# Building a nanobody against Rpo11: which side chains the predicted interface rewards

The target here is DNA-directed RNA polymerase subunit Rpo11, part of the archaeal transcription machinery; the chain shown may be only one domain of it. Every structure and binding effect below was computed, not measured in a lab.

Target, Rpo11: MELKILKESGNKIEIEIKDETHTFLNLLKEKTWHAGANQASYMVEHPYLSHPKITVIAKNPRKVLNDAAQMIVNEAKEFYEEFKRAAKVK

The binder is a nanobody, a single antibody domain that reaches its target mainly through three loops, CDR1 to CDR3. Residues are numbered straight along each chain, not by an antibody scheme.

Starting nanobody: QVQLVESGGGSVQAGGSLRLSCAASGQTSSLQYFGWFRQAPGKEREGVAALTPVLGLTYYADSVKGRFTVSLDNAKNTVYLQMNSLKPEDTALYYCAANKKVILLDIPEDEIDYWGQGTQVTVSA

In silico complex, binder last:
């Protein structure tokens, strides 16, 4: 997956993630709300011709996106540890 | 503590290729971001490429997109920057960077936890 910054201002950032589907971007959008975004939206203008985009409006959009990504990483690590424990029980 | 050591710099003619390496040592399991930065003579240091290992996300500056590729060898704790179709404008001191927290986007240098010493890349016309 490849990330590109499309637009940025003091309170707003728009990013594009190449080779990604709705699942990751919807998760990222939801985590930006938990990380303190004032607004977060997800859009795919032309699903066959363009890559999905997320727009975040917050006091510090970069921090909100980084914090949201950190939440996703933490949850993935917890799932992995639970999987390892389950694999040992049998 | 994490230490980063770059290698693979050198001189090459325009159109050529180089591969930079950044070997990480110490508490490398804490690292959730790797980045490559460069500083050309008389210019500010700029982000070139980045990788977030757990998410599998990469980022490239527009000036190098399609020419440079960042990758990670987890077994060796080594980050690579493959540089193809090199141009004289790519001449710079290249730095490896790493961070304990996830960074999705290009960020200010003062938020980076660890820096390497740098390796020189020179591209002649």
């Amino acid at each position: 997956m490849e990330l590109k910054i499309l637009k940025e201002s003091g309170n707003k950032i728009e990013i594009e993630i190449k080779d990604e589907t709705h699942t990751f971007l919807n998760l990222l959008k939801e985590k930006t709300w938990h990380a303190g975004a004032n607004q977060a939206s997800y859009m795919v203008e032309h699903p066959y011709l363009s890559h999905p985009k997320i727009t975040v409006i917050a006091k510090n959009p970069r921090k909100v996106l980084n914090d949201a990504a950190q939440m996703i990483v933490n949850e993935a690590k917890e799932f992995y540890e639970e999987f390892k424990r389950a694999a040992k029980v049998k | 503590q994490v230490q980063l050591v770059e290698s693979g710099g050198g001189s090459v003619q325009a159109g050529g290729s180089l591969r930079l390496s950044c070997a990480a040592s110490g508490q490398t399991s804490s690292l959730q971001y790797f980045g490559w930065f460069r500083q050309a003579p008389g210019k500010e240091r700029e982000g070139v490429a980045a990788l977030t290992p757990v998410l599998g996300l990469t980022y490239y500056a527009d000036s190098v997109k399609g020419r440079f590729t960042v990758s990670l060898d987890n077994a060796k704790n080594t980050v690579y920057l493959q540089m193809n179709s090199l141009k004289p404008e790519d001449t710079a001191l290249y730095y490896c960077a790493a961070n304990k927290k996830v960074i999705l986007l290009d960020i200010p240098e003062d938020e980076i936890d660890y820096w390497g010493q740098g390796t020189q890349v020179t591209v002649s016309a």

In the starting model, the nanobody sat across two kinds of surface on the target: strands near its beginning (Met1 to Ile15) and the faces of nearby helices (Phe24, then Arg62 to Lys77). The binder's CDR2 covered both. Its Leu55 and Val54 rested on the target's helical Val73, its Leu57 reached Met1, Ile17 and Phe24, and its Gly56 and Thr58 paired backbone to backbone with the target's first strand. In CDR3, the binder's Leu104 lay against the target's Leu65 and Ala69, while its Leu105 covered Leu3, Ile5, Ile13 and Arg62. In CDR1, the binder's Gln32 hydrogen-bonded to the target's Gln70. The surface is therefore mostly greasy, with charged residues around it.

Each candidate below was built on the working design, meaning the best version so far.

## 1. Glutamate in place of Pro108

With glutamate in place of Pro108, this binder's predicted affinity was preserved, and the working design stayed as it was. Position 108 is in CDR3, but the proline had no lasting contact with the target, and neither did the glutamate. A new negative charge that meets nothing on the target would be expected to change little, which is the likely reading here.

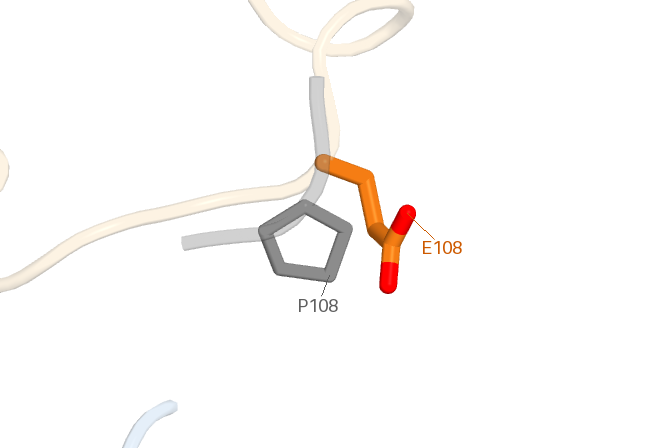
Close-up of glutamate in place of Pro108, with the old side chain in gray and the new one in orange; target residues would be blue, but none is close enough to be drawn. Each close-up shows one of several predicted models, with close polar atoms joined by dashes; the text follows the consensus of the predictions, so the two can differ.

## 2. Arginine in place of Gly56

Built into the working design, arginine in place of Gly56 was predicted to preserve binding to the target, so it was not carried forward. This CDR2 residue met the target through its backbone, hydrogen-bonded to the backbone of Met1. That pairing survived the replacement. The long, positively charged side chain made no listed contact of its own, so it probably had little to add.

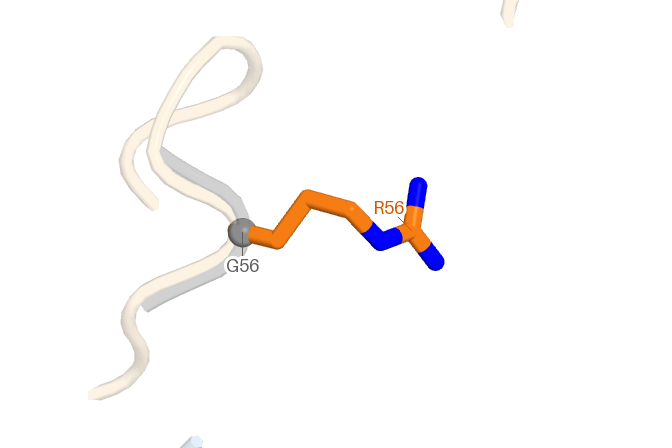
Close-up of arginine in place of Gly56, with no target residue close enough to be drawn.

## 3. Arginine in place of Lys101

Swapped into the working design, arginine in place of Lys101 was not predicted to alter binding to the target; the design was left unchanged. The CDR3 lysine had only grazed the target's Gln70. The arginine formed a salt bridge with the target's Asp67, a sensible match of opposite charges. The contacts alone do not show why this gain brought no predicted benefit.

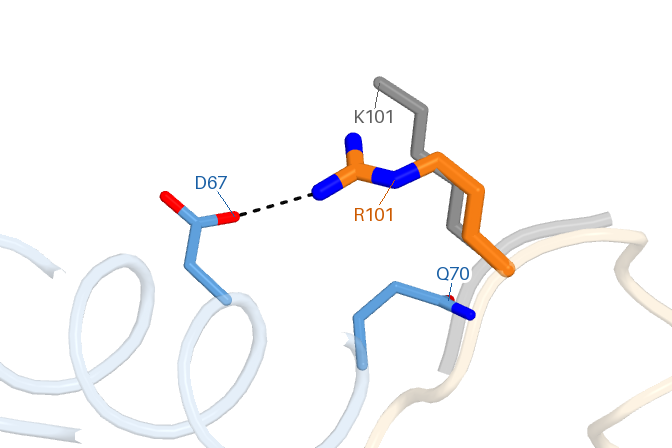
Close-up of arginine in place of Lys101, with the target's Asp67 and Gln70 drawn.

## 4. Glutamate in place of Leu104

With glutamate in place of Leu104, this binder's predicted affinity fell sharply, and the candidate was dropped. The CDR3 leucine had rested against the target's Leu65 and Ala69, while its backbone hydrogen-bonded to Asn66. The model gave no trustworthy placement for the glutamate variant, so its new contacts cannot be described. A likely factor is that a charged side chain is a poor substitute for a greasy one beside leucine and alanine.

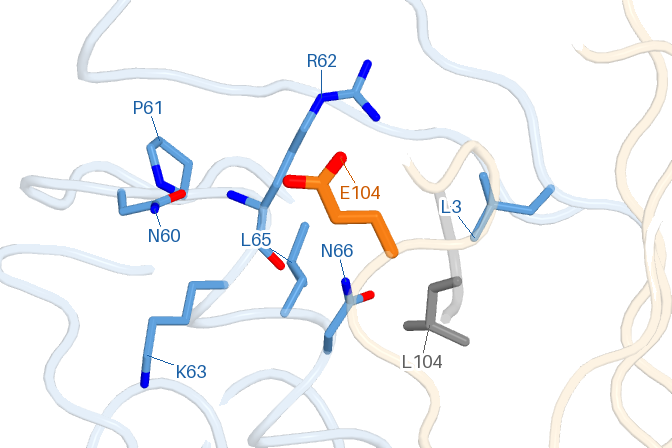
Close-up of glutamate in place of Leu104, laid onto the earlier design's pose, with target residues including Leu3, Arg62, Leu65 and Asn66.

## 5. Proline in place of Leu104

Built into the working design, proline in place of Leu104 was predicted to loosen binding to the target by a large margin, so leucine stayed. The contacts at stake were the same: the target's Leu65 and Ala69 for the side chain, and Asn66 for the backbone. Again the variant had no reliable modelled position. Proline is uncharged but smaller than leucine, so lost greasy bulk may be part of the cause.

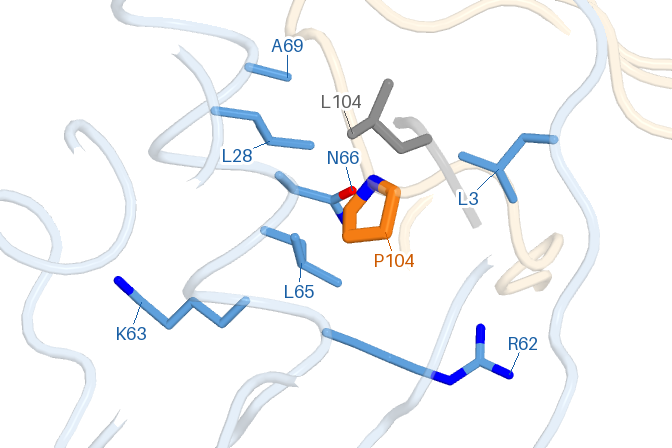
Close-up of proline in place of Leu104, laid onto the earlier design's pose, with target residues including Leu3, Leu28, Leu65, Asn66 and Ala69.

## 6. Aspartate in place of Gln32

Swapped into the working design, aspartate in place of Gln32 was predicted to boost binding to the target, and it became part of the new working design. The CDR1 glutamine had hydrogen-bonded to the target's Gln70. Aspartate kept that bond and added a salt bridge with the target's Lys77. Pairing a negative charge with that lysine is the probable source of the gain. Nearby contacts also shifted: the binder's Leu57 now reached the target's Leu3, and its Leu105 reached Ile15.

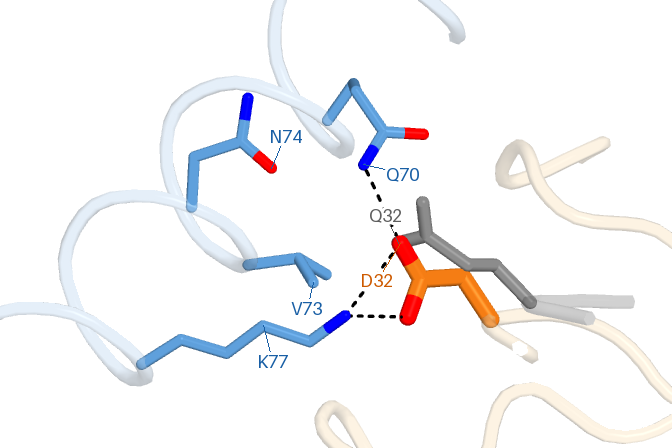
Close-up of aspartate in place of Gln32, with the target's Gln70, Val73, Asn74 and Lys77 drawn.

## 7. Serine in place of Leu57

With serine in place of Leu57, this binder's predicted affinity dropped heavily, and the working design kept its leucine. From CDR2, that leucine touched the target's Met1, Leu3 and Phe24, all greasy. The serine variant could not be placed with confidence. In this version of the design, a small polar side chain may have covered too little of that patch.

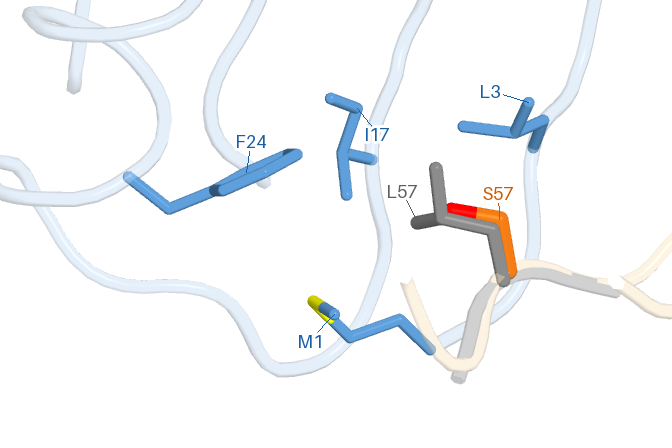
Close-up of serine in place of Leu57, laid onto the earlier design's pose, with the target's Met1, Leu3, Ile17 and Phe24 drawn.

## 8. Serine in place of Leu57, with glutamate in place of Pro108

Built into the working design, serine in place of Leu57 together with glutamate in place of Pro108 was predicted to loosen binding to the target severely. The pair was not kept. Leu57 had been lying on the target's Met1, Leu3 and Phe24, while Pro108 had no stable partner there. No dependable pose emerged for either new residue. The serine alone had already given a similarly large predicted loss in this background, so the result does not reveal what the glutamate added.

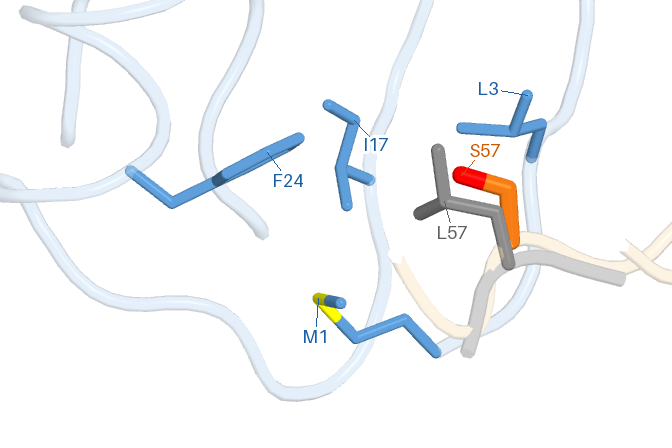
Close-up of serine in place of Leu57, laid onto the earlier design's pose, with the target's Met1, Leu3, Ile17 and Phe24 drawn.

## 9. Arginine in place of Gly56, with serine in place of Leu57

Swapped into the working design, arginine in place of Gly56 plus serine in place of Leu57 was predicted to impair binding to the target greatly, and the design did not change. Gly56 had supplied the backbone pairing with the target's Met1, and its neighbor Leu57 the greasy contact with Met1, Leu3 and Phe24. The model was too uncertain to say what either replacement did. Serine alone had also scored far worse here, so arginine's share remains unknown.

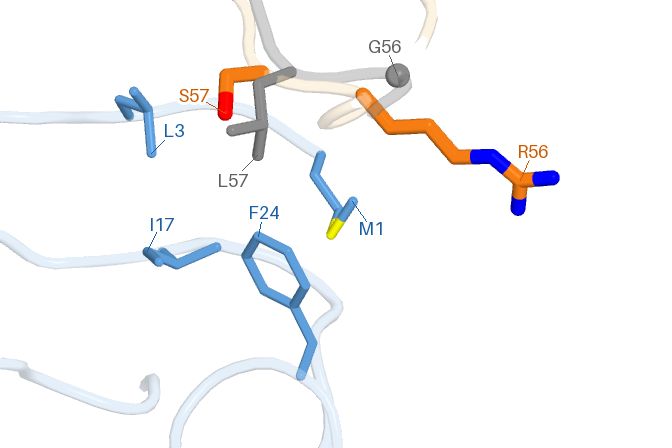
Close-up of serine in place of Leu57 and arginine in place of Gly56, laid onto the earlier design's pose, with the target's Met1, Leu3, Ile17 and Phe24 drawn.

## 10. Asparagine in place of Ser29, with phenylalanine in place of Leu104

With asparagine in place of Ser29 and phenylalanine in place of Leu104, this binder's predicted affinity fell a long way, and neither change was retained. In CDR1, Ser29 had used its backbone to hydrogen-bond with the target's Lys77. Leu104 now lay against the target's Leu3, Leu65 and Ala69 and kept its backbone bond to Asn66. Without a credible pose for the variant, the loss cannot be divided between the two replacements.

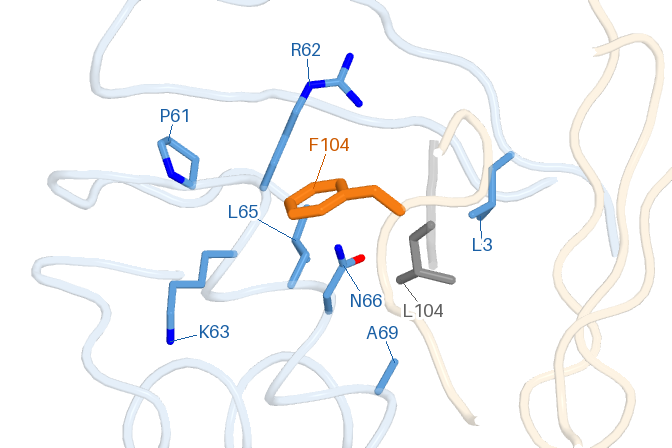
Close-up of phenylalanine in place of Leu104, laid onto the earlier design's pose, with target residues including Leu3, Leu65, Asn66 and Ala69.

## 11. Phenylalanine in place of Leu55, with tryptophan in place of Tyr59

Built into the working design, phenylalanine in place of Leu55 along with tryptophan in place of Tyr59 was predicted to loosen binding to the target drastically; both original residues stayed. Leu55 had nestled against the target's Ala69, Ile72 and Val73, and Tyr59 against Leu3. Both CDR2 replacements are larger, and the added bulk may not have fitted. The model could not settle their positions, so neither can be singled out.

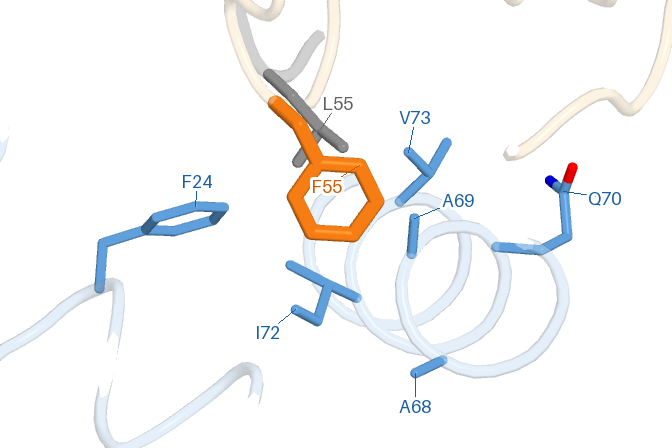
Close-up of phenylalanine in place of Leu55, laid onto the earlier design's pose, with target residues including Phe24, Ala69, Ile72 and Val73.

## 12. Arginine in place of Gly56, with Asp32 present

Swapped into the working design, which now carried Asp32, arginine in place of Gly56 was not predicted to alter binding to the target. Glycine was kept. As in the starting background, the backbone pairing with the target's Met1 remained and the arginine side chain gained no listed partner. The preserved backbone contact is a reasonable explanation for the unchanged prediction.

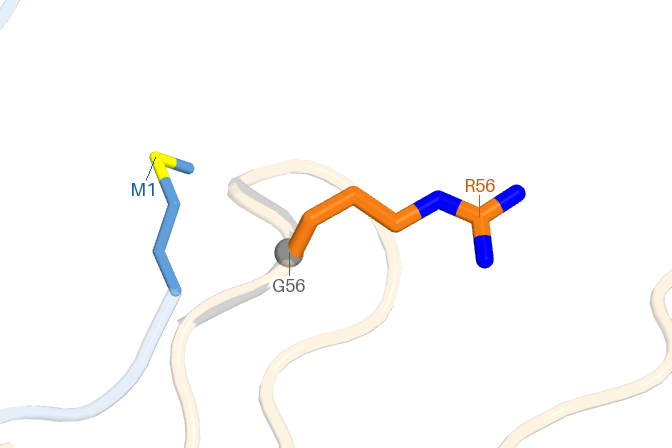
Close-up of arginine in place of Gly56, with the target's Met1 drawn.

## 13. Phenylalanine in place of Leu104

With phenylalanine in place of Leu104, this binder's predicted affinity slipped clearly, so the leucine remained. This was despite wider contact: the phenylalanine touched the target's Leu3, Ile15, Leu28, Leu65, Asn66 and Ala69, and kept the backbone bond to Asn66. Elsewhere, the binder's Leu57 lost its hold on the target's Leu3 and Phe24. The larger ring may have disturbed its surroundings, so that touching more residues did not mean a better overall fit.

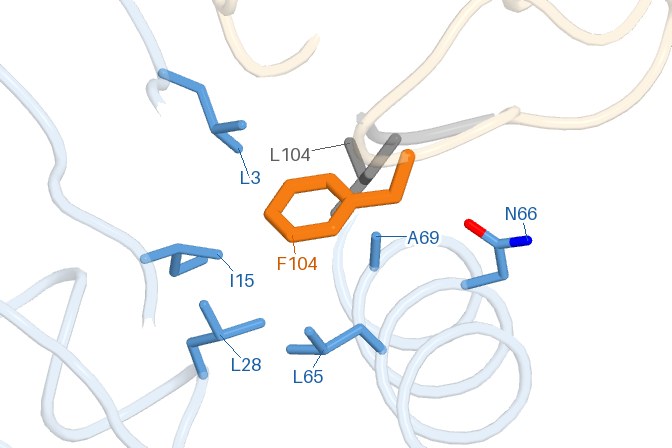
Close-up of phenylalanine in place of Leu104, with the target's Leu3, Ile15, Leu28, Leu65, Asn66 and Ala69 drawn.

## 14. Glutamate in place of Pro108, with Asp32 present

Built into the working design, glutamate in place of Pro108 was predicted to loosen binding to the target by a wide margin, and it was left out. The same replacement had been neutral in the starting background, where Gln32 was present. Pro108 still had no steady partner on the target, and the glutamate's position was unreliable. The contacts do not explain the different result.

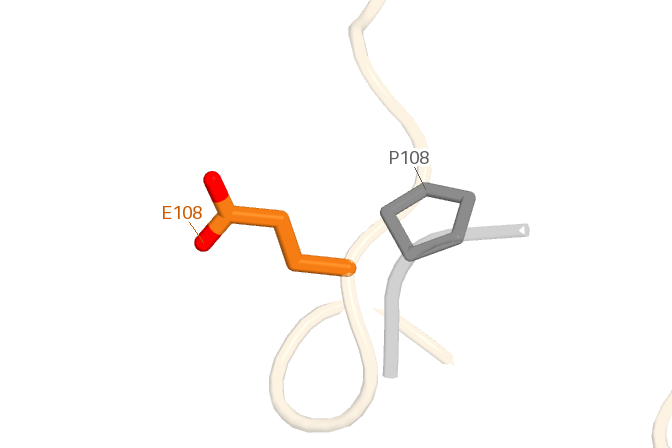
Close-up of glutamate in place of Pro108, laid onto the earlier design's pose, with no target residue close enough to be drawn.

## 15. Glutamine in place of Asp32, with phenylalanine in place of Leu104

Swapped into the working design, glutamine in place of Asp32 plus phenylalanine in place of Leu104 was predicted to impair binding to the target plainly, and the working design stood. The first change restored the starting residue, giving up the negative charge that had paired with the target's Lys77. The second replaced the leucine resting on the target's Leu3, Leu65 and Ala69. The new pose was uncertain, but phenylalanine alone had also been predicted to weaken binding.

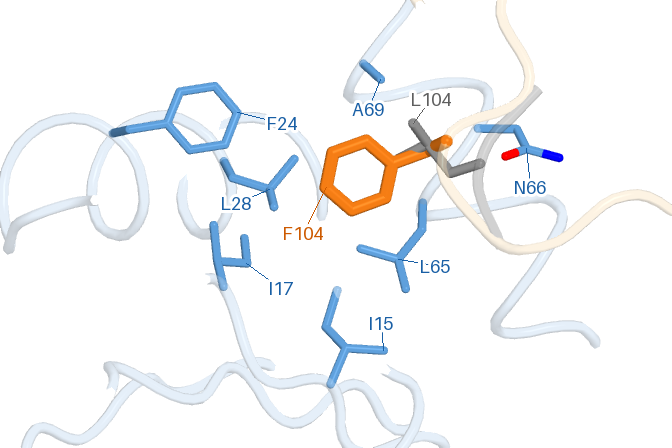
Close-up of phenylalanine in place of Leu104, with target residues including Ile15, Phe24, Leu28, Leu65 and Ala69.

## 16. Phenylalanine in place of Leu105, with proline in place of Ile107

With phenylalanine in place of Leu105 and proline in place of Ile107, this binder's predicted affinity climbed, and both replacements entered the working design. Leu105 had covered the target's Leu3, Ile5 and Ile15. Phe105 covered those and also Ile13, Arg62 and Leu65, although the backbone bond to Arg62 was lost. The binder's Asp106 gained a salt bridge with that same arginine. Residue 107 had no steady target contact before or after. A larger greasy side chain probably suited this patch, but proline's contribution was never isolated.

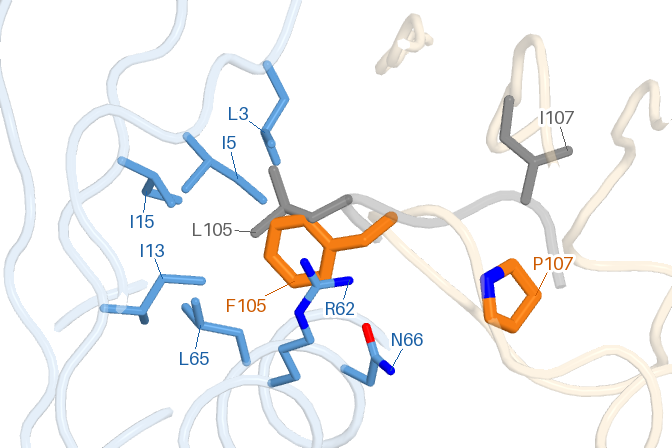
Close-up of phenylalanine in place of Leu105 and proline in place of Ile107, with target residues including Leu3, Ile5, Ile13, Ile15, Arg62 and Leu65.

## 17. Tryptophan in place of Tyr59, with proline in place of Val102

Built into the working design, tryptophan in place of Tyr59 together with proline in place of Val102 was predicted to loosen binding to the target noticeably, so neither was adopted. Tyr59 had rested on the target's Leu3 and Ile5; tryptophan made only a fleeting contact with Leu3. Pro102 touched the target's Ala69, Gln70 and Val73, but the valine's backbone bond to Gln70 was gone. So was the binder's Asp32 hydrogen bond to Gln70. These losses fit the weaker prediction, without showing which replacement mattered more.

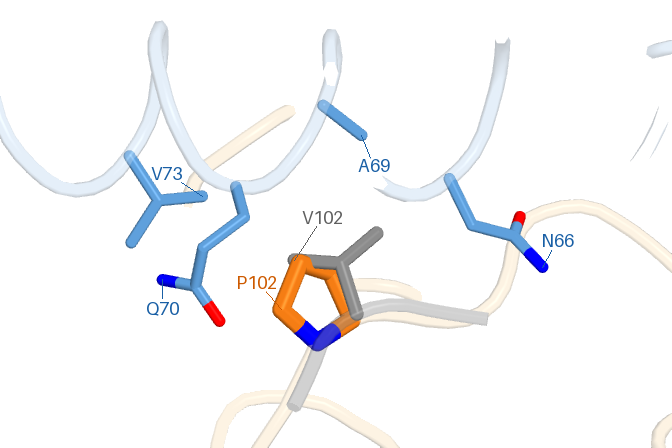
Close-up of proline in place of Val102, with the target's Asn66, Ala69, Gln70 and Val73 drawn.

## 18. Valine in place of Thr52

Swapped into the working design, valine in place of Thr52 was not predicted to alter binding to the target, and threonine stayed. This CDR2 threonine had no steady target contact; the greasier valine only brushed the target's Val73. Around it, the binder's Leu57 gained the target's Leu3 but lost Phe24, and Leu55 let go of Ala69. Such small exchanges may roughly have cancelled out.

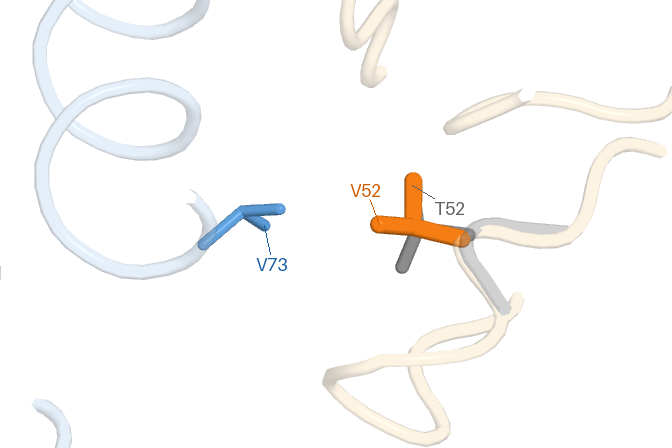
Close-up of valine in place of Thr52, with the target's Val73 drawn.

## 19. Serine in place of Leu57, with Phe105 and Pro107 present

With serine in place of Leu57, this binder's predicted affinity climbed, and the serine joined the working design. The leucine had touched the target's Met1, Ile17 and Phe24; serine settled against Met1 and Leu3. The same replacement had been predicted to be far worse before Phe105 and Pro107 were in place. The changed background evidently mattered to the prediction, but the contacts do not show how a smaller, polar residue became favorable.

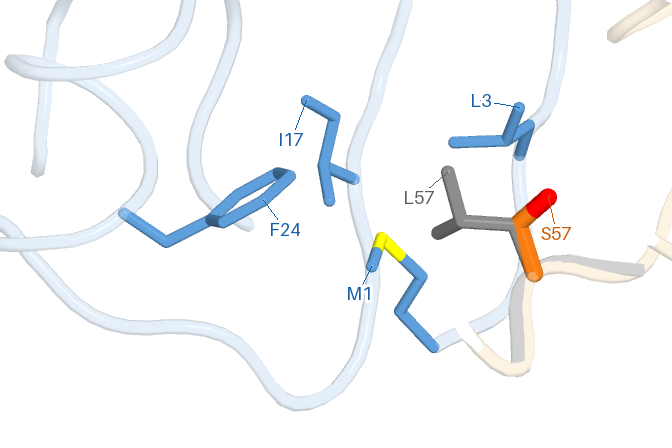
Close-up of serine in place of Leu57, with the target's Met1, Leu3, Ile17 and Phe24 drawn.

## The resulting design

The best design overall was this last version, carrying Asp32, Ser57, Phe105 and Pro107. It was predicted to bind far better than the starting nanobody, though its modelled interface earned only moderate confidence.

Final nanobody: QVQLVESGGGSVQAGGSLRLSCAASGQTSSLDYFGWFRQAPGKEREGVAALTPVLGSTYYADSVKGRFTVSLDNAKNTVYLQMNSLKPEDTALYYCAANKKVILFDPPEDEIDYWGQGTQVTVSA

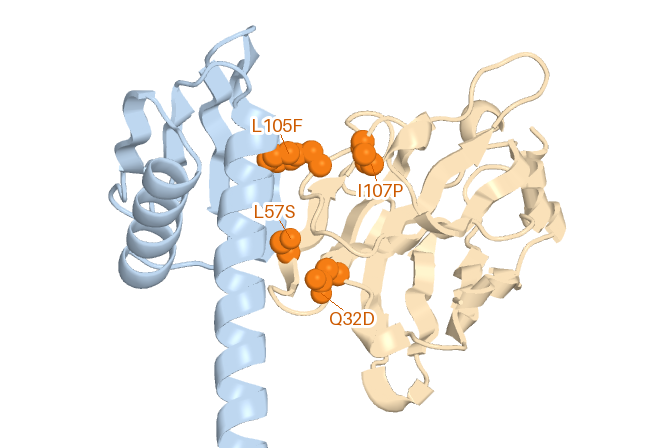
The whole final complex, with the target in pale blue, the binder in pale orange, and the side chains that differ from the start as orange spheres.

## What this target wants from a binder

The predictions favored a greasy center with well-placed charges beside it. At binder position 104, they favored leucine against the target's Leu3, Leu65 and Ala69: glutamate, proline and phenylalanine all did worse there when tried alone. At position 105, they favored phenylalanine across the target's strand residues and Leu65, with the caution that it arrived together with Pro107.

For charge, aspartate at position 32 suited the target's Gln70 and Lys77. Asp106, facing Arg62, fits the same pattern but was never varied. An added charge was no guarantee of improvement, since Arg101 reached the target's Asp67 without any predicted benefit.

In CDR2, the backbone pairing of Gly56 and Thr58 with the target's first strand persisted in the final model. Arginine at 56 was tolerated alone but never helped. Keeping Leu55, Tyr59 and Val102 looks prudent, although their replacements were tested only in combinations, so the evidence for each is indirect.

Positions 57 and 108 call for retesting whenever the background changes. Serine at 57 went from strongly unfavorable to favorable, while glutamate at 108 went from neutral to strongly unfavorable. The predictions therefore advise against charge or a poor fit at position 104, against assuming that more contact means better binding, and against treating one result as a permanent rule.